How can an antibody grip a small helical surface where hydrophobic side chains lie among lysines, an arginine and polar loops? That is the problem posed by this site on an HTH merR-type domain-containing protein from Candidatus Raymondbacteria bacterium RIFOXYD12_FULL_49_13. No binder here has been made or tested; all structures and outcomes are computed.

Target sequence: MTFAEKINPTTQSYSTQEIAEGLKMPAEMINKLKRIGLITPELLSDDHYSFKTVKFIEQYWSANAAKMLNVKP

Starting antibody Fv: VH: EVQLVESGGGVVQPGGSLRLSCAVSGFTSGNYSMHWVRQAPGKGLDWVSLITDDGSDTYYADSVKGRFTISRDSSKNSLYLQMNSLRTEDTALYYCAKFRLYLTYDGNSLIVIWGQGTMVTVSS VL: DIQMTQSPSSLSASVGDRVTITCRASQSISSIVNWYQQKPGKAPKLLIYVNSNLESGVPSRFSGSGSGTDFTLTISSLQPEDFATYYCQQLWFATWTFGPGTKVDIK

The predicted pose of the binder on its target:
Amino acid sequence: MTFAEKINPTTQSYSTQEIAEGLKMPAEMINKLKRIGLITPELLSDDHYSFKTVKFIEQYWSANAAKMLNVKP
Amino acid sequence: EVQLVESGGGVVQPGGSLRLSCAVSGFTSGNYSMHWVRQAPGKGLDWVSLITDDGSDTYYADSVKGRFTISRDSSKNSLYLQMNSLRTEDTALYYCAKFRLYLTYDGNSLIVIWGQGTMVTVSS
Amino acid sequence: DIQMTQSPSSLSASVGDRVTITCRASQSISSIVNWYQQKPGKAPKLLIYVNSNLESGVPSRFSGSGSGTDFTLTISSLQPEDFATYYCQQLWFATWTFGPGTKVDIK
């Protein structure tokens, strides 16, 4: 069961830290995805993301983690 | 609302340099990345470079690393591409683009806005 | 890095035909594939984003599907204004990777 399958669908937003812990990914990598425009918080002043965005991050991370951790620009 | 206008293209010899500009007008909230994408005459689209909205991170295609530098000046609302050590294979129409993906339970949107391009020709 | 292929590279079709264009990524990834239409002398125009979302103002005859490594753009009934080149685009972290394009010509 993936992290996205385990989270409660009735929870409408998730903090950067909650996502990082749940997906076992660096919080700074989530911030990089935000800065490059791939993810956008529900409220721009609030680093909380929709369930849809969490599912996207999970799918993206599971497919790309090794590349994301090891690639230098 | 948001418009991108590229400039600075021209004809240059191999080994030469050019600086492209992208003037960004209009305002959008949120984090956007800015990109350069090129298209050689009669060929497909070729991604060149990205800079983050705050300018903190830059990324380059392997074919241009070490030769091209992306930058921005938020006070002038402008994006730049410094191109050095130009080669004939760099000949292309260069587009700037603005990008953000937004996924919410209320709906999805992708904002991708392209300029019209500026032509760079590298020939001896 | 991710490489994209498109099939076919070109096709000829008549108005009213159903057209299917496929795009394949070199690696199994979830799955931001966008589709663009480009006409000569114009910037690319977004049609489909994140595999299956139709861009505002794009006719409903355009649809997208796919996951993993295989993605499809379908035009259910080709119209005269649809003769153009179509590109898929994969987003990998900071990098955009475009397919080589599929040219759709009038038969």

Residues are numbered sequentially along each chain. The starting Fv is the first working design.

## Design 1

Q: Consider heavy-chain L101G+L103I. Does it raise, lower or preserve predicted binding?

A: It lowers it. Glycine keeps the backbone hydrogen bonds to target G37 and T40 but has no side chain to cover L38. Isoleucine loses the backbone bonds to target S50 and T53. Either loss could be responsible.

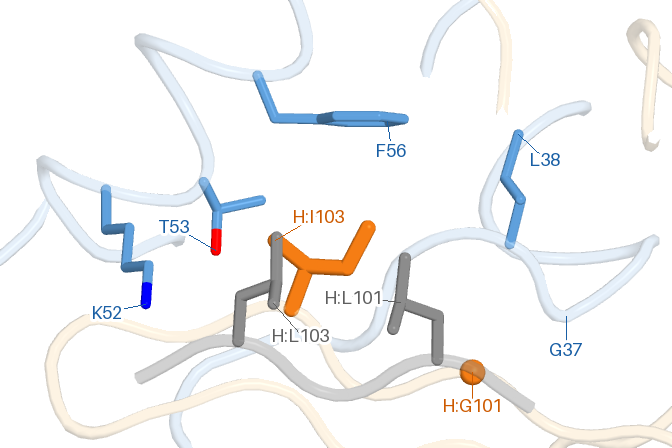
Heavy-chain L101G+L103I near target G37, L38, T53 and F56, with old side chains gray, new ones orange and the target blue. The close-ups each come from a single predicted structure, whose polar contacts are dashed; the description keeps to bonds found in a majority of the models.

## Design 2

Q: Were the binder to carry heavy-chain Y102R + light-chain I32V, how would it fare?

A: Likely better, and both mutations are kept. Arginine still rests on target T40 but gives up a hydrogen bond to E42, while valine retains contact with target F56 and Y60. Heavy-chain Y105 now engages target T10, T11 and Q12, so the benefit may be indirect.

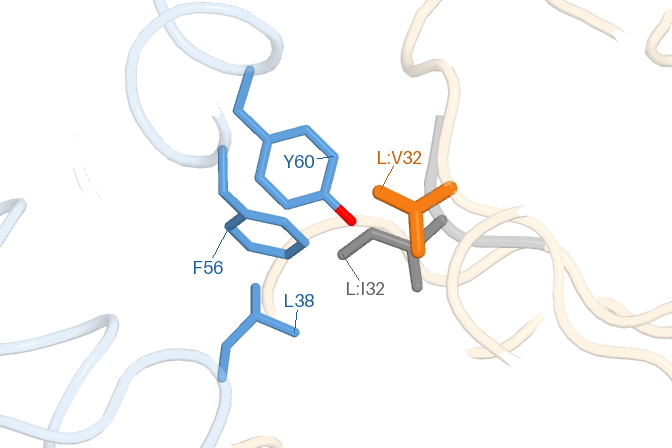
Light-chain I32V beside target L38, F56 and Y60.

## Design 3

Q: Is heavy-chain D57E+Y59R expected to bind worse?

A: Yes, far worse. The aspartate forms a salt bridge with target R35, and the tyrosine lies against target V71 and P73. The variant cannot be placed reliably, so what replaces these contacts is unknown.

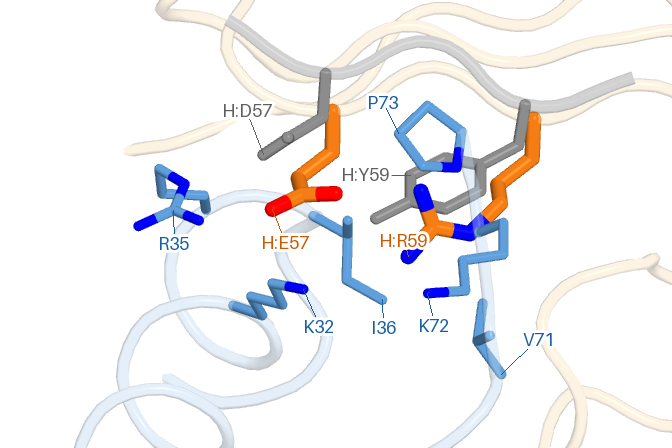
Heavy-chain D57E+Y59R overlaid on the earlier pose, near target R35, V71 and P73.

## Design 4

Q: Does heavy-chain F99G+Y105S bind less well in the model?

A: Yes, much less well. Glycine removes the ring covering target G37 and L38. Serine hydrogen-bonds to target E42 but loses tyrosine's broad packing and its bonds to the backbone of target T10, Q12 and F51.

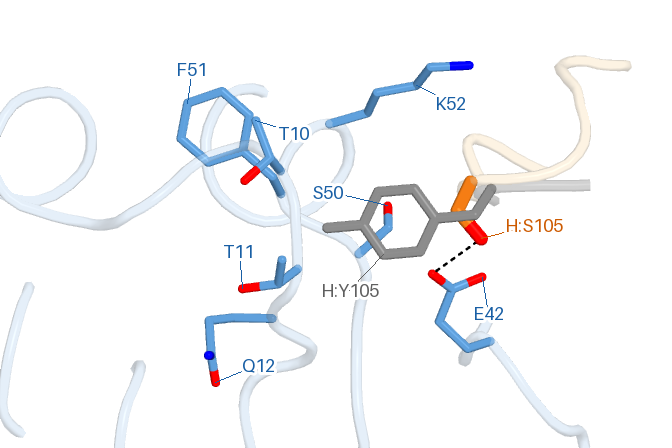
Heavy-chain Y105S among target T10, Q12, E42 and F51.

## Design 5

Q: True or false: heavy-chain Y32R+Y105K weakens predicted binding.

A: True, by a wide margin. Heavy-chain Y32 only grazes the target, whereas heavy-chain Y105 is extensively engaged, making its loss the likelier cause. No dependable pose emerges to check this.

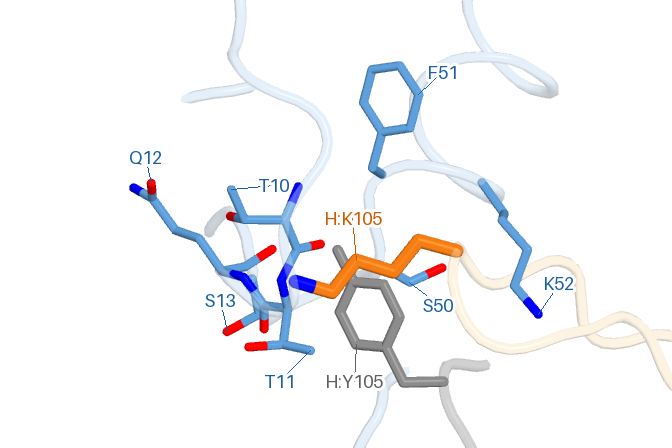
Heavy-chain Y105K overlaid on the earlier pose, near target T10, Q12 and F51.

## Design 6

Q: What is the verdict on heavy-chain D57L+L101R + light-chain I29P: help, hindrance or neither?

A: A major predicted hindrance. Leucine trades the salt bridge with target R35 for packing, and proline loses a backbone hydrogen bond to target N64. Arginine preserves its position's contacts but brings a charge against hydrophobic target L38 and F56, which may be costly.

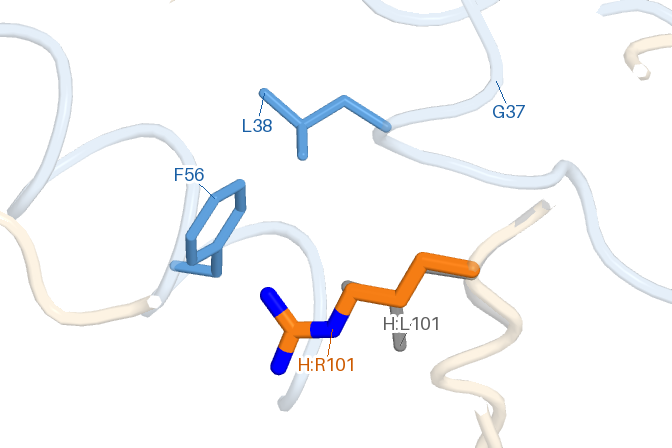
Heavy-chain L101R beside target G37, L38 and F56.

## Design 7

Q: Consider heavy-chain Y32F+T58I + light-chain A94P. Does predicted binding rise, fall or hold?

A: It rises, and all three join the working design. Proline settles against target V71, where alanine only brushed I36. Both heavy-chain positions remain marginal. Other contacts come and go, so no single mutation earns the credit.

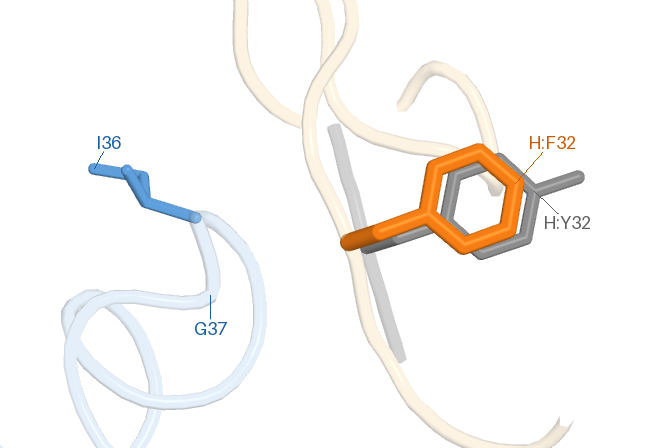
Heavy-chain Y32F beside target I36 and G37.

## Design 8

Q: How would the binder fare with heavy-chain T104R + light-chain S30D?

A: Likely far worse. Arginine gains a salt bridge with target E42, and aspartate stays peripheral. Heavy-chain L101 loses target F56 and heavy-chain Y59 loses target V71, but new hydrogen bonds also appear. The contacts do not readily explain so large a drop.

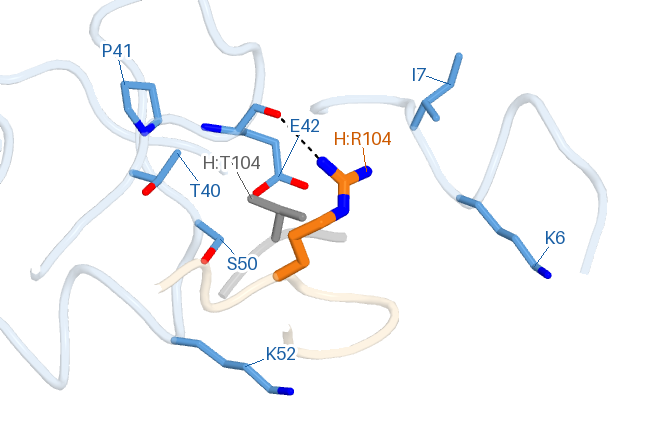
Heavy-chain T104R near target T40, E42 and K52.

## Design 9

Q: Is heavy-chain L50V+D57A predicted to bind worse?

A: Yes, much worse. The leucine scarcely reaches target I36, while the aspartate pairs with target R35, as alanine cannot. That lost charge is a plausible cause, though the variant has no trustworthy pose.

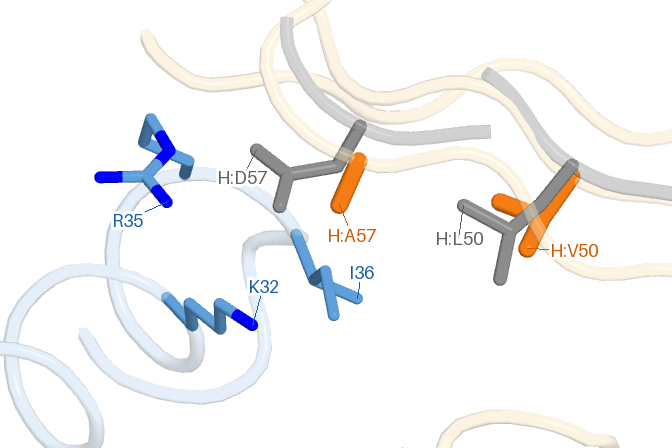
Heavy-chain L50V+D57A overlaid on the earlier pose, near target K32, R35 and I36.

## Design 10

Q: Does heavy-chain L101I+R102Y bind less well than the working design?

A: Yes, far less well by prediction. Isoleucine, branching closer to the backbone, keeps target L38 but misses F56. The restored tyrosine meets target T40 as arginine does, while heavy-chain Y105 loses packing with target T10 and a bond to E42. The loop's fit may have shifted.

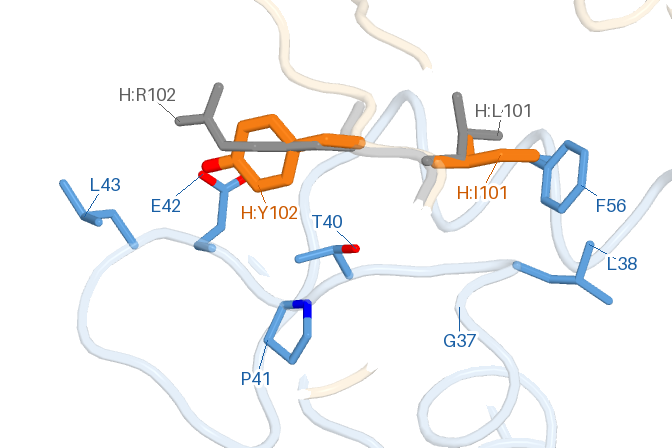
Heavy-chain L101I+R102Y near target L38, T40, E42 and F56.

## Design 11

Q: True or false: with heavy-chain Y105S + light-chain P94R, predicted binding falls.

A: True, steeply. Arginine maintains proline's contact with target V71. Serine again bonds to target E42 but gives up T11, Q12, S50 and F51, suggesting that a hydroxyl needs tyrosine's ring and reach to serve here.

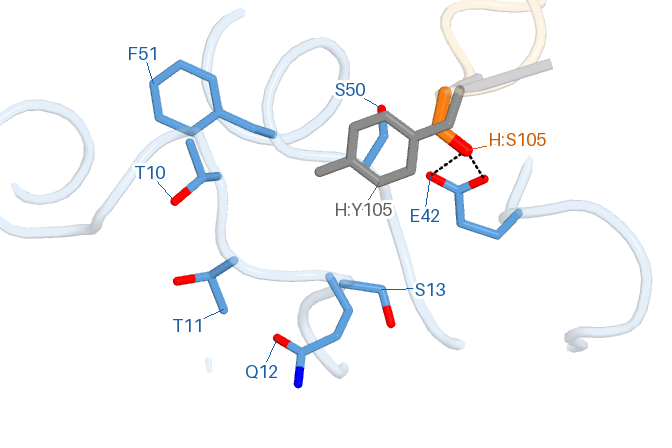
Heavy-chain Y105S among target T11, Q12, E42, S50 and F51.

## Design 12

Q: Is heavy-chain L103Y + light-chain V32W a help, a hindrance or neither?

A: A large hindrance in the model. Tyrosine keeps the backbone bonds but leans on target K52 instead of F56. Tryptophan touches target F56 as valine does, while heavy-chain L101 loses it. Two larger rings may crowd this shared patch.

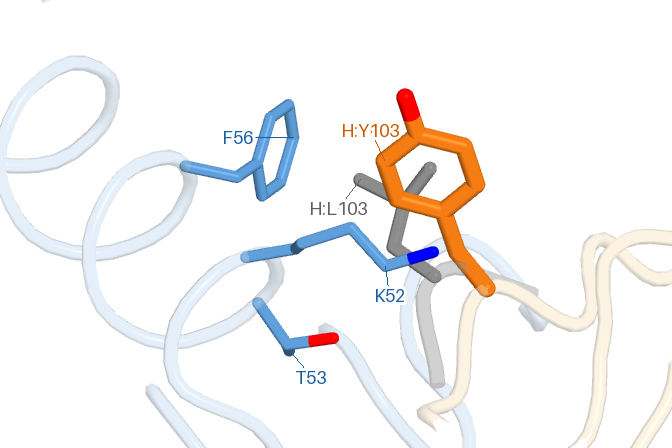
Heavy-chain L103Y beside target K52, T53 and F56.

## Design 13

Q: Consider heavy-chain I111E + light-chain V32I. Does it raise, lower or preserve predicted binding?

A: It raises it, and both are carried forward. The restored isoleucine reaches target Q59 and Y60 as well as F56. Heavy-chain D57 adds a salt bridge with target K32, and light-chain F93 engages target N64. Heavy-chain position 111 makes no lasting target contact before or after, but could act indirectly.

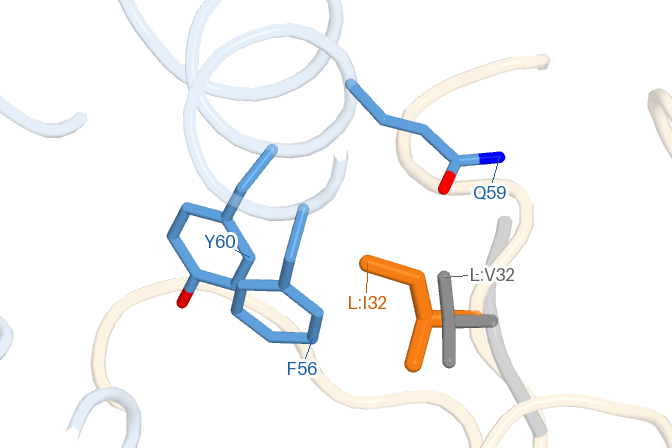
Light-chain V32I beside target F56, Q59 and Y60.

## Design 14

Q: Were the binder to carry heavy-chain L103Y + light-chain W92Y, how would it fare?

A: Likely much worse. The new heavy-chain tyrosine keeps target F56 this time but loses the backbone bond to S50, and heavy-chain Y105 loosens its hold on target T11 and Q12. The light-chain tyrosine retains target K67 and adds N64, so suspicion falls on the heavy-chain loop.

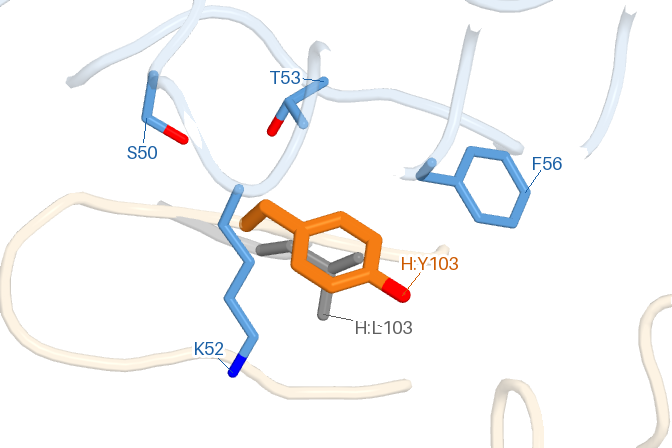
Heavy-chain L103Y near target S50, K52, T53 and F56.

## Design 15

Q: Is heavy-chain D54W+Y105V expected to bind worse?

A: Yes, far worse. The aspartate only skims target R35, and tryptophan finds no stable partner. Valine holds target E42 alone, shedding tyrosine's other contacts. Heavy-chain D57 also loses its bridge to target K32.

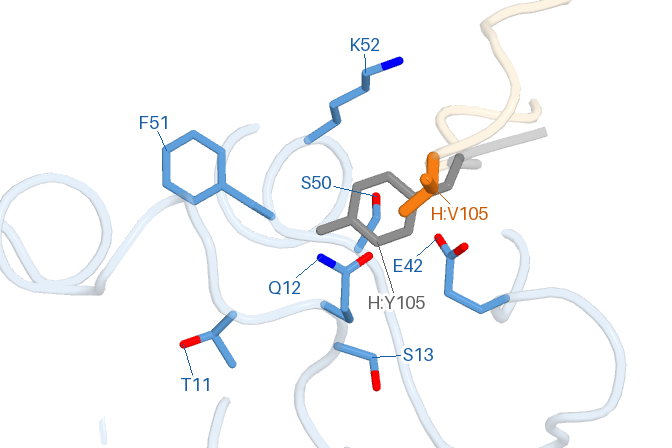
Heavy-chain Y105V among target T11, Q12, E42 and F51.

## What this target wants

Design 13 is the best overall, predicted to bind far better than the start. It carries heavy-chain Y32F+T58I+Y102R+I111E and light-chain A94P.

Its sequence: VH: EVQLVESGGGVVQPGGSLRLSCAVSGFTSGNFSMHWVRQAPGKGLDWVSLITDDGSDIYYADSVKGRFTISRDSSKNSLYLQMNSLRTEDTALYYCAKFRLRLTYDGNSLEVIWGQGTMVTVSS VL: DIQMTQSPSSLSASVGDRVTITCRASQSISSIVNWYQQKPGKAPKLLIYVNSNLESGVPSRFSGSGSGTDFTLTISSLQPEDFATYYCQQLWFPTWTFGPGTKVDIK

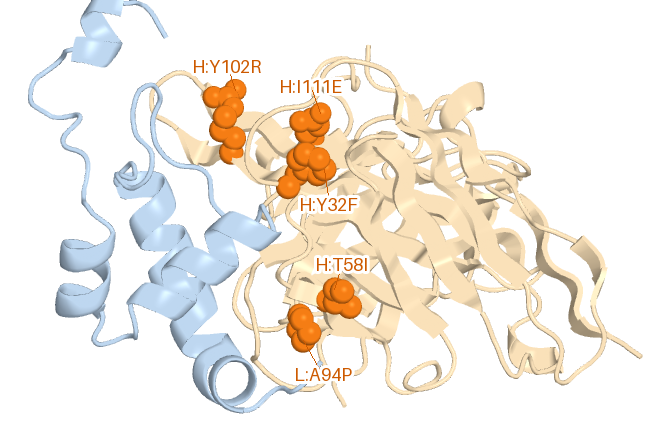
The final complex, target pale blue and binder pale orange, with side chains that differ from the start as orange spheres.

Every design combines mutations, so preferences at single positions are inferences. The predictions favor a heavy-chain CDR-H3 loop that hydrogen-bonds through its backbone while F99, L101 and L103 cover target G37, L38 and F56. Leucine's shape appears to matter, since even isoleucine loses contacts at both positions. Heavy-chain Y105 supplies a ring for packing and a hydroxyl that reaches the target backbone, perhaps helped by arginine at heavy-chain 102.

Around this core, they favor aspartate at heavy-chain 57, facing target K32 and R35; charge alone may not suffice, as the glutamate design also fares poorly. A modest aliphatic side chain suits light-chain 32, with valine and isoleucine each appearing in an improvement. Light-chain F93 packs broadly against target I36, Y60 and M68, though it is never varied.

The predictions argue against replacing heavy-chain D57 or Y105, bringing charge or larger rings against target F56, and assuming that a new salt bridge makes a better design.